Interviewer: The target is chaperonin-like RBCX protein 1, a chloroplast protein from flowering plants (Mesangiospermae), and the binder is a 63-residue minibinder.
Target sequence: MESSARILSPTQFPSLFSLPNLNRGNVFPVRPIKPRAFKPMRLHCSKMYVPGFGEASPESKAARNLHNFFTYVAVRIVTAQLESYNPEAYLELMEFLDRHSLNDGDKFLASLMRESSRHKALALRILEVRSAYCKNDFEWDNLKRLAFKMVSESNTRIMREYLTETSPSDTEK
Starting binder: DDDLDEIAEKIVEKIMEIAAEEGGSLSERKIEFLKEFAKFMLKNGFSAEEIIEFFKIFLRLNQ

Modelled complex:
Amino acid sequence: MESSARILSPTQFPSLFSLPNLNRGNVFPVRPIKPRAFKPMRLHCSKMYVPGFGEASPESKAARNLHNFFTYVAVRIVTAQLESYNPEAYLELMEFLDRHSLNDGDKFLASLMRESSRHKALALRILEVRSAYCKNDFEWDNLKRLAFKMVSESNTRIMREYLTETSPSDTEK
Amino acid sequence: DDDLDEIAEKIVEKIMEIAAEEGGSLSERKIEFLKEFAKFMLKNGFSAEEIIEFFKIFLRLNQ
């Protein structure tokens, strides 16, 4: 179901996030490079205070929520841009958003890429904006490396899965 | 819930207090970030208490 899923940077899109959703929310909350890897073994085994019943750690859950938020931020940036210069694409993305939750941003993007060729272009833009926001506008310095790694790895995986599924024979260009 | 903005603001006020107790302060950009993050989580069905706990972890990981 869900799994998991802004820029409030006054310098880039200051009004974007303070405006759009102010009071419409009555509908409920409604409502890589070379993955050289890392440490293959086990995570951090042996920590005594695993909080849940063997679920992911609180830190891992927080990272996942942050990752889903980056998708939401990217969607908000793209919708604001589209509202200004391409109202037809704006309405298409908003209609898709009415049908698909952002609670799992990667699932949202994968579905968006497969909806039509125009929706694919929107998904690619959101992937790009999500990376750019994480790299350039996310001010939480000690989290930035992890956040950008997660976004970059996820972007690559989403693109690879799409290409494998839809154009094994093509190289359109 | 029509009160998402008000709830998000209260969540972030609590987080500002916690950051201050840990010796940090939140820039204006970080405050706006957290307000939007809180609204996003509220829209996705998280309770205010769940969001505060996630933000506390978020602050600790950024320390």
The structures and the outcomes are both computed, not measured: a model rates each interface, and that rating stands in for binding. Round one combines E36D, F37L and Q63R. How does the trio fare?

Designer: Computed binding goes down sharply, so the parent sequence stays as it is. E36 and F37 sit on the binder's helix 2, and Q63 is the chain's last residue. D36 still touches the target's F69, but L37 keeps only L66 and F69, where F37 also reached N65. R63 loses the backbone hydrogen bond that Q63 makes to N142. Less contact at two positions may contribute, though the trio can't be untangled.

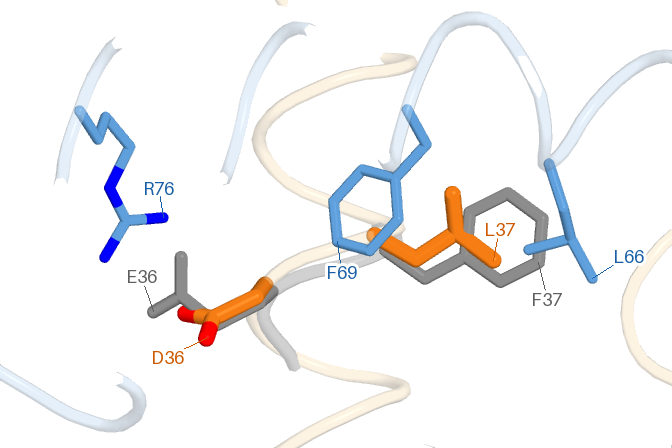
E36D and F37L in close-up, with the old binder laid onto the new pose: old side chains gray, new ones orange, and target residues L66, F69 and R76 blue. Dashes in these pictures mark polar contacts in a single prediction; the text follows the consensus of the predictions, so the two can differ.

Interviewer: Round two is F37L + M41I + L42I, all on helix 2. What happens?

Designer: The modelled interface deteriorates, and the substitutions are dropped. F37 packs against target residues N65, L66 and F69; L37 holds on to F69 alone. M41 rests on N65, while I41 hardly reaches it. Position 42 has no steady contact either way. The likely reason is lost contact area at 37 and 41, without a way to say which matters more.

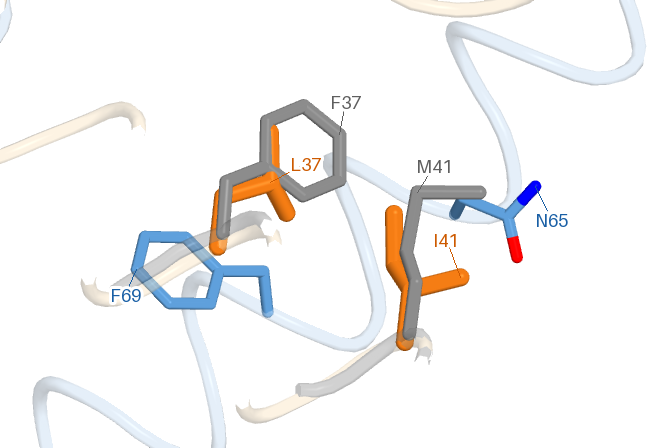
F37L and M41I, with the old binder laid onto the new pose, beside target residues N65 and F69.

Interviewer: Next comes L4M + E36R + I57E, spread over all three helices.

Designer: This is predicted to be very damaging, and the parent sequence is kept. The model can't place the variant reliably, so there are no new contacts to read. In the parent sequence, L4 touches nothing on the target, E36 lies on F69, and I57 packs on P58 and E59. One plausible problem is that E57 would bring a negative charge close to the target's own acidic E59. Still, three substitutions arrive together, and the blame can't be assigned.

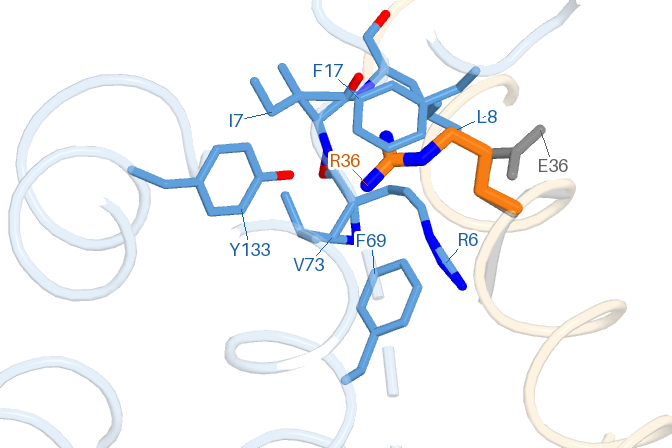
E36R, with the variant laid onto the earlier design's pose, near target residues R6, F17, F69, V73 and Y133.

Interviewer: Round four changes a single residue, F37R. What does the calculation say?

Designer: It strongly disfavors it, and F37 remains. Here too the model finds no pose it can trust. F37 sits among N65, L66 and F69 on the target, a largely greasy patch. Arginine carries a positive charge that is costly to bury there, which probably explains the result. As the only change, it is a clean test: a charge at 37 is a poor match.

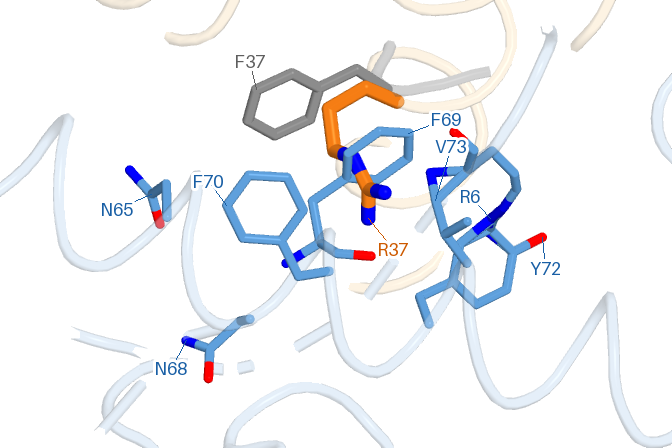
F37R, with the variant laid onto the earlier design's pose, near target residues N65, N68, F69, F70 and Y72.

Interviewer: And F40L + L42D + F58L?

Designer: The trio is predicted to bind much more weakly, and nothing is carried forward. On helix 2, F40 packs on the target's N68, F69 and Y72; L40 loses N68. On helix 3, F58 spans L66, F138, W140 and L143, whereas L58 keeps just L143. Position 42 has no steady contact before or after. Replacing two aromatic rings at once probably costs packing, but the round doesn't show which one counts.

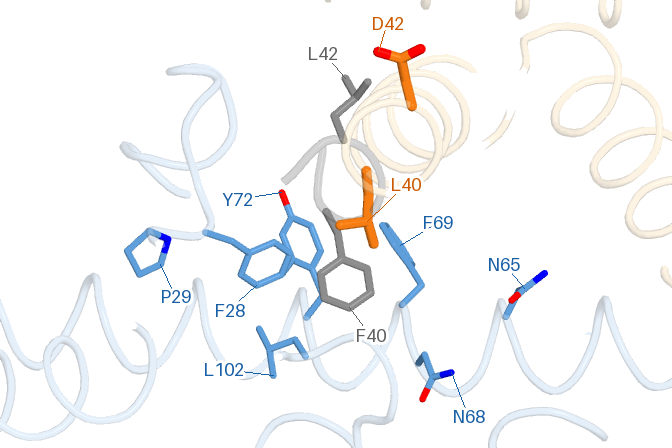
F40L and L42D beside target residues N65, N68, F69, Y72 and L102.

Interviewer: Round six goes back to position 37 with F37M alone.

Designer: Computed binding goes down, less drastically than with arginine, and F37 stays. M37 still packs on N65, L66 and F69, just as the phenylalanine does. Elsewhere, the binder's I57 loses E59, while L61 gains a backbone hydrogen bond to N142. These contacts don't really explain the drop.

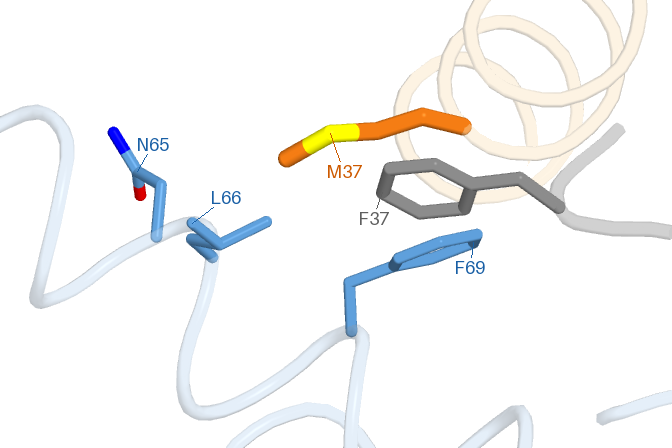
F37M beside target residues N65, L66 and F69.

Interviewer: Now N62L, near the end of helix 3.

Designer: The modelled interface deteriorates badly, so the asparagine is retained. N62 does two jobs: its side chain hydrogen-bonds to the backbone of the target's D141 and N142, and its own backbone bonds to N142. L62 keeps the backbone bond and still packs on W140 and L143, but a leucine side chain can't hydrogen-bond. Losing that polar link is the likeliest cause, since the greasy contact survives.

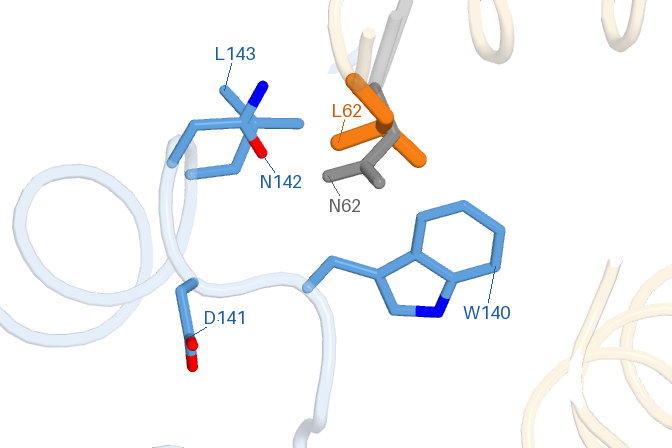
N62L beside target residues W140, D141, N142 and L143.

Interviewer: Round eight is F46K, in the loop between helices 2 and 3.

Designer: This one is favored by the calculation, and K46 joins the parent sequence. F46 only grazes the target's N65, and K46 has no steady contact at all. Around it, L61 gains a backbone hydrogen bond to N142, while L26 loses W140, I57 loses E59 and N62 loses its backbone bond to N142. The contacts alone don't account for the gain. A charged side chain may simply suit a spot with so little to pack against better than an exposed aromatic ring does.

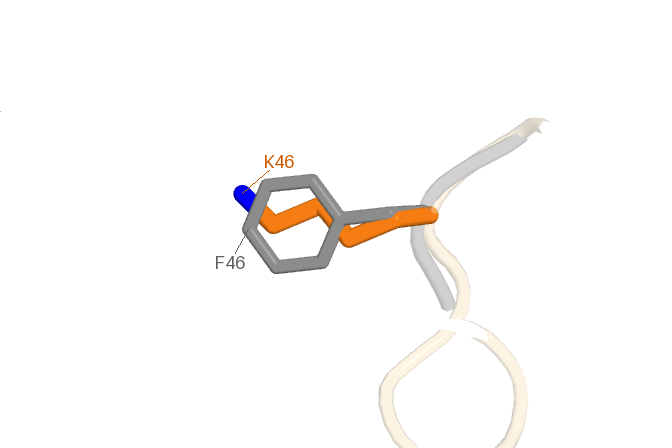
F46K, with the old binder laid onto the new pose; no target residue is close enough to be drawn.

Interviewer: With K46 in place, the next set is F37M + I52L + F58L. Two of those positions have come up before.

Designer: Together they are predicted to be advantageous, and all three are carried forward. M37 packs on N65 and F69, giving up L66. L58 keeps the contacts F58 has in this parent sequence: L66, W140 and L143. Position 52, on helix 3, doesn't touch the target. K30's side chain gains a hydrogen bond to the backbone of E139, M41 regains N65, and F54 reaches L66; F33 loses Y133, and L61 its backbone bond. Smaller side chains may let the helices settle differently, but no single substitution earns the credit. F37M loses alone in the starting sequence, so its effect seems to depend on its surroundings.

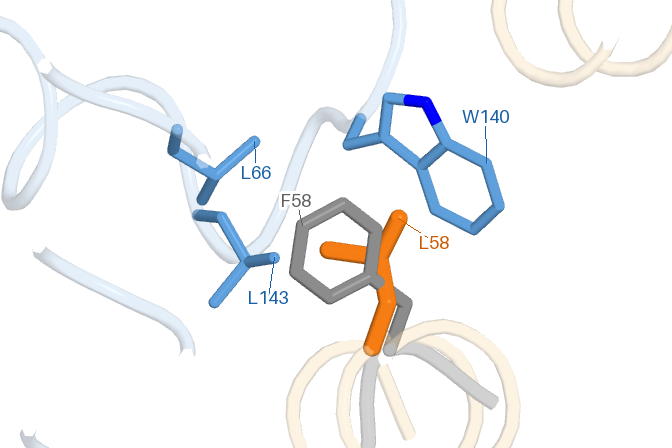
F58L, with the old binder laid onto the new pose, beside target residues L66, W140 and L143.

Interviewer: Round ten is F40Y, which adds only a hydroxyl group.

Designer: It is predicted to bind more weakly, and F40 stays. Y40 still packs on F69 and Y72 but loses N68. Nearby, M41 drops N65 and N44 drops N103. The extra polar group probably sits poorly in a spot where the plain ring packs well.

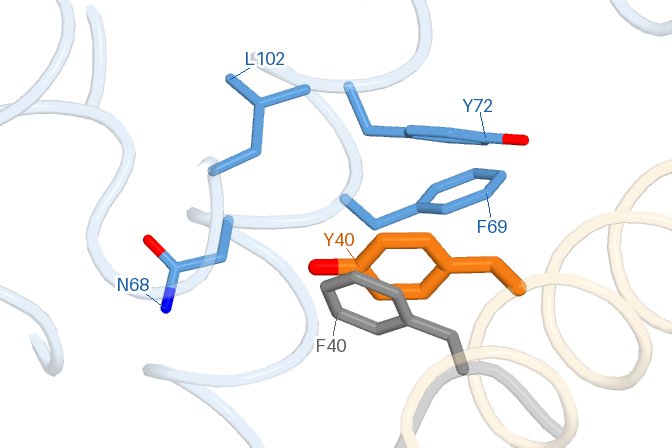
F40Y beside target residues N68, F69, Y72 and L102.

Interviewer: D1S, at the very start of the chain?

Designer: Computed binding barely changes, and the parent sequence keeps D1. Neither aspartate nor serine makes steady contact with the target, so swapping a charged residue for a neutral one has little to act on.

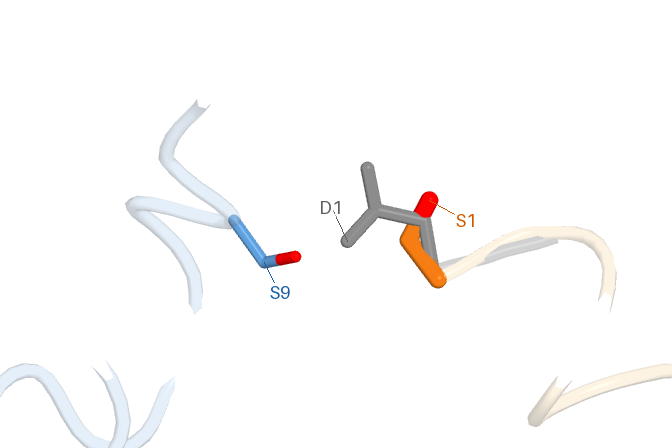
D1S, with the old binder laid onto the new pose, near target residue S9.

Interviewer: I57V trims a helix 3 side chain slightly. What is the effect?

Designer: It is predicted to be tolerated, with no real gain, so I57 remains. I57 packs on the target's P58; V57 does too, and also touches A62. Both are greasy, branched side chains of similar size, which fits the level result.

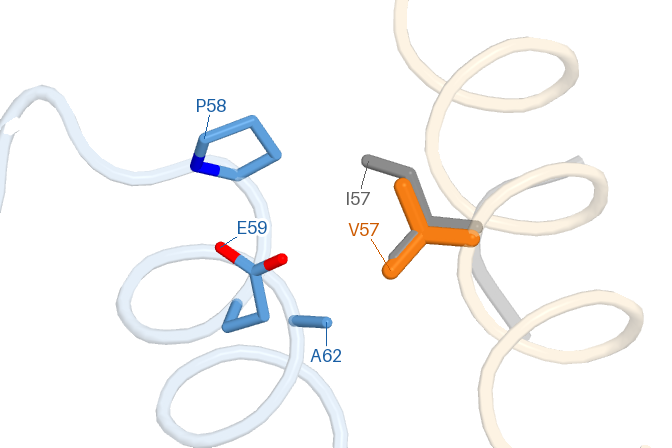
I57V beside target residues P58, E59 and A62.

Interviewer: Then L26E + K30L + E32H, around the start of helix 2.

Designer: The calculation strongly disfavors the set, and none of it is kept. K30 packs on E139 and W140 and hydrogen-bonds to E139's backbone; L30 keeps only W140. E26 loses L26's faint touch on W140, while H32 newly packs on F17. Swapping a positive lysine for a neutral leucine beside an acidic residue is a reasonable suspect, but the three changes aren't separated.

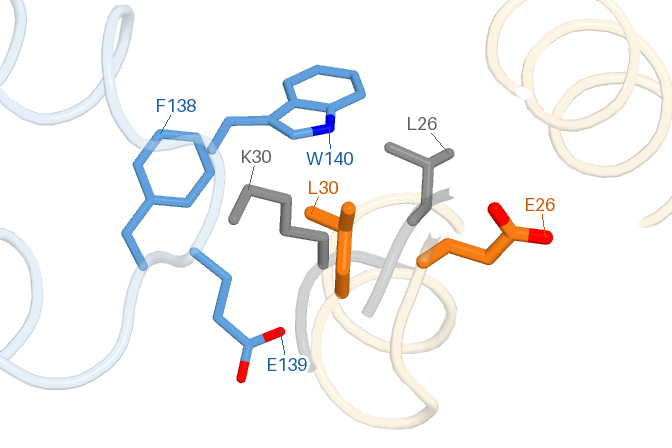
L26E and K30L, with the old binder laid onto the new pose, beside target residues F138, E139 and W140.

Interviewer: Position 58 returns with L58M.

Designer: The prediction is essentially level, and L58 stays. M58 packs on the same target residues, L66, W140 and L143. M37 picks up L66, while K30 loses its bond to E139's backbone, M41 loses N65 and L59 loses W140. Leucine and methionine are both greasy and similar in size, so a near tie is unsurprising.

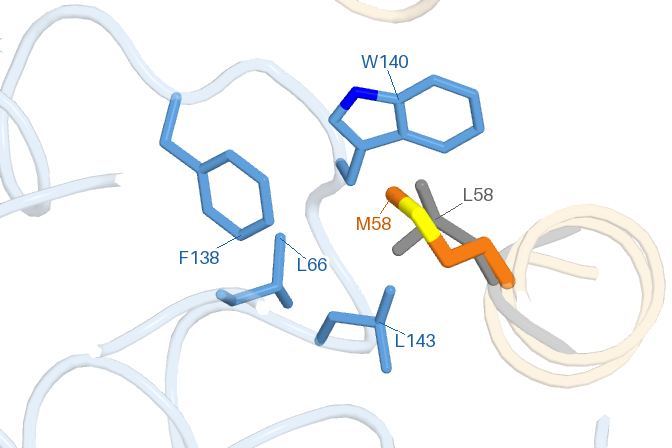
L58M, with the old binder laid onto the new pose, beside target residues L66, F138, W140 and L143.

Interviewer: And the same exchange one turn along, L61M?

Designer: Again there is no meaningful difference, and L61 is kept. Both side chains pack on the target's E59 and L143. M37 gains L66 and M41 loses N65. One flexible, greasy residue seems to stand in for another.

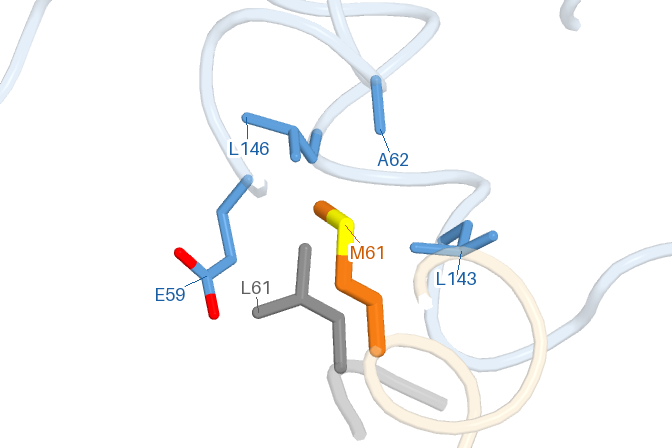
L61M beside target residues E59, A62, L143 and L146.

Interviewer: Round sixteen is F54I, on helix 3.

Designer: The modelled interface improves, and I54 enters the parent sequence. F54 packs on A62, N65 and L66; I54 keeps the first two. In exchange, M37 gains L66, F33 gains F70 and F40 gains L102, though L58 loses W140. A smaller side chain may give its neighbors room to pack more closely.

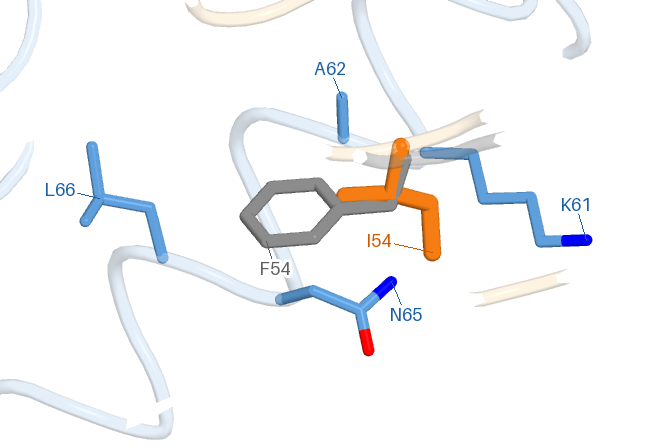
F54I beside target residues K61, A62, N65 and L66.

Interviewer: Which design is the best overall?

Designer: The one carrying F37M, F46K, I52L, F54I and F58L, which is predicted to bind far more tightly than the starting sequence.
Best design: DDDLDEIAEKIVEKIMEIAAEEGGSLSERKIEFLKEMAKFMLKNGKSAEEILEIFKILLRLNQ

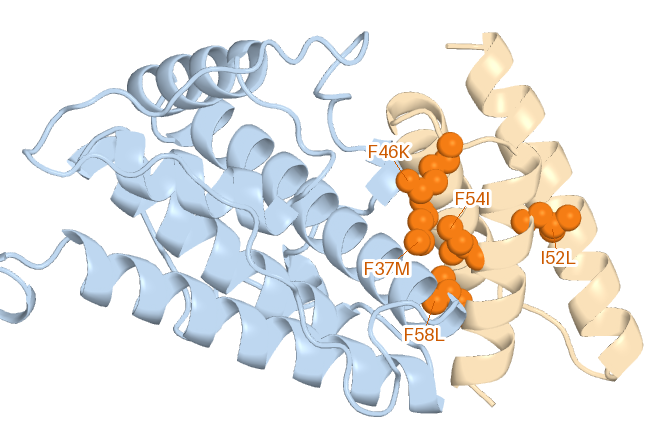
The whole final complex, target pale blue and binder pale orange, with the side chains that differ from the start as orange spheres.

Interviewer: So what does this target want from a binder?

Designer: The predictions favor a greasy core edged with well-placed polar groups. F33 meets the target's aromatic cluster of F69, F70, Y133, F138 and W140, and L34 and L59 pack on W140, though none of the three is tested. Position 40 favors phenylalanine over tyrosine; leucine there appears only in a losing trio. Position 37 needs an uncharged, greasy side chain: arginine fails outright, and methionine's value depends on the rest of the sequence. Position 54 favors isoleucine over phenylalanine, 57 accepts isoleucine or valine, and 58 and 61 accept leucine or methionine.

The clearest polar need is N62, whose side chain bonds to the target's backbone near D141 and N142. R29 and K30 suit acidic E139, though R29 is untested and K30L fails only in company. E36 can pair with R76 in the final model, but its replacements, too, are tested only in groups.

What to avoid is charge in the greasy patch around L66 and F69, and a greasy replacement for N62. Where the binder hardly touches the target, as at position 46, lysine is favored over phenylalanine.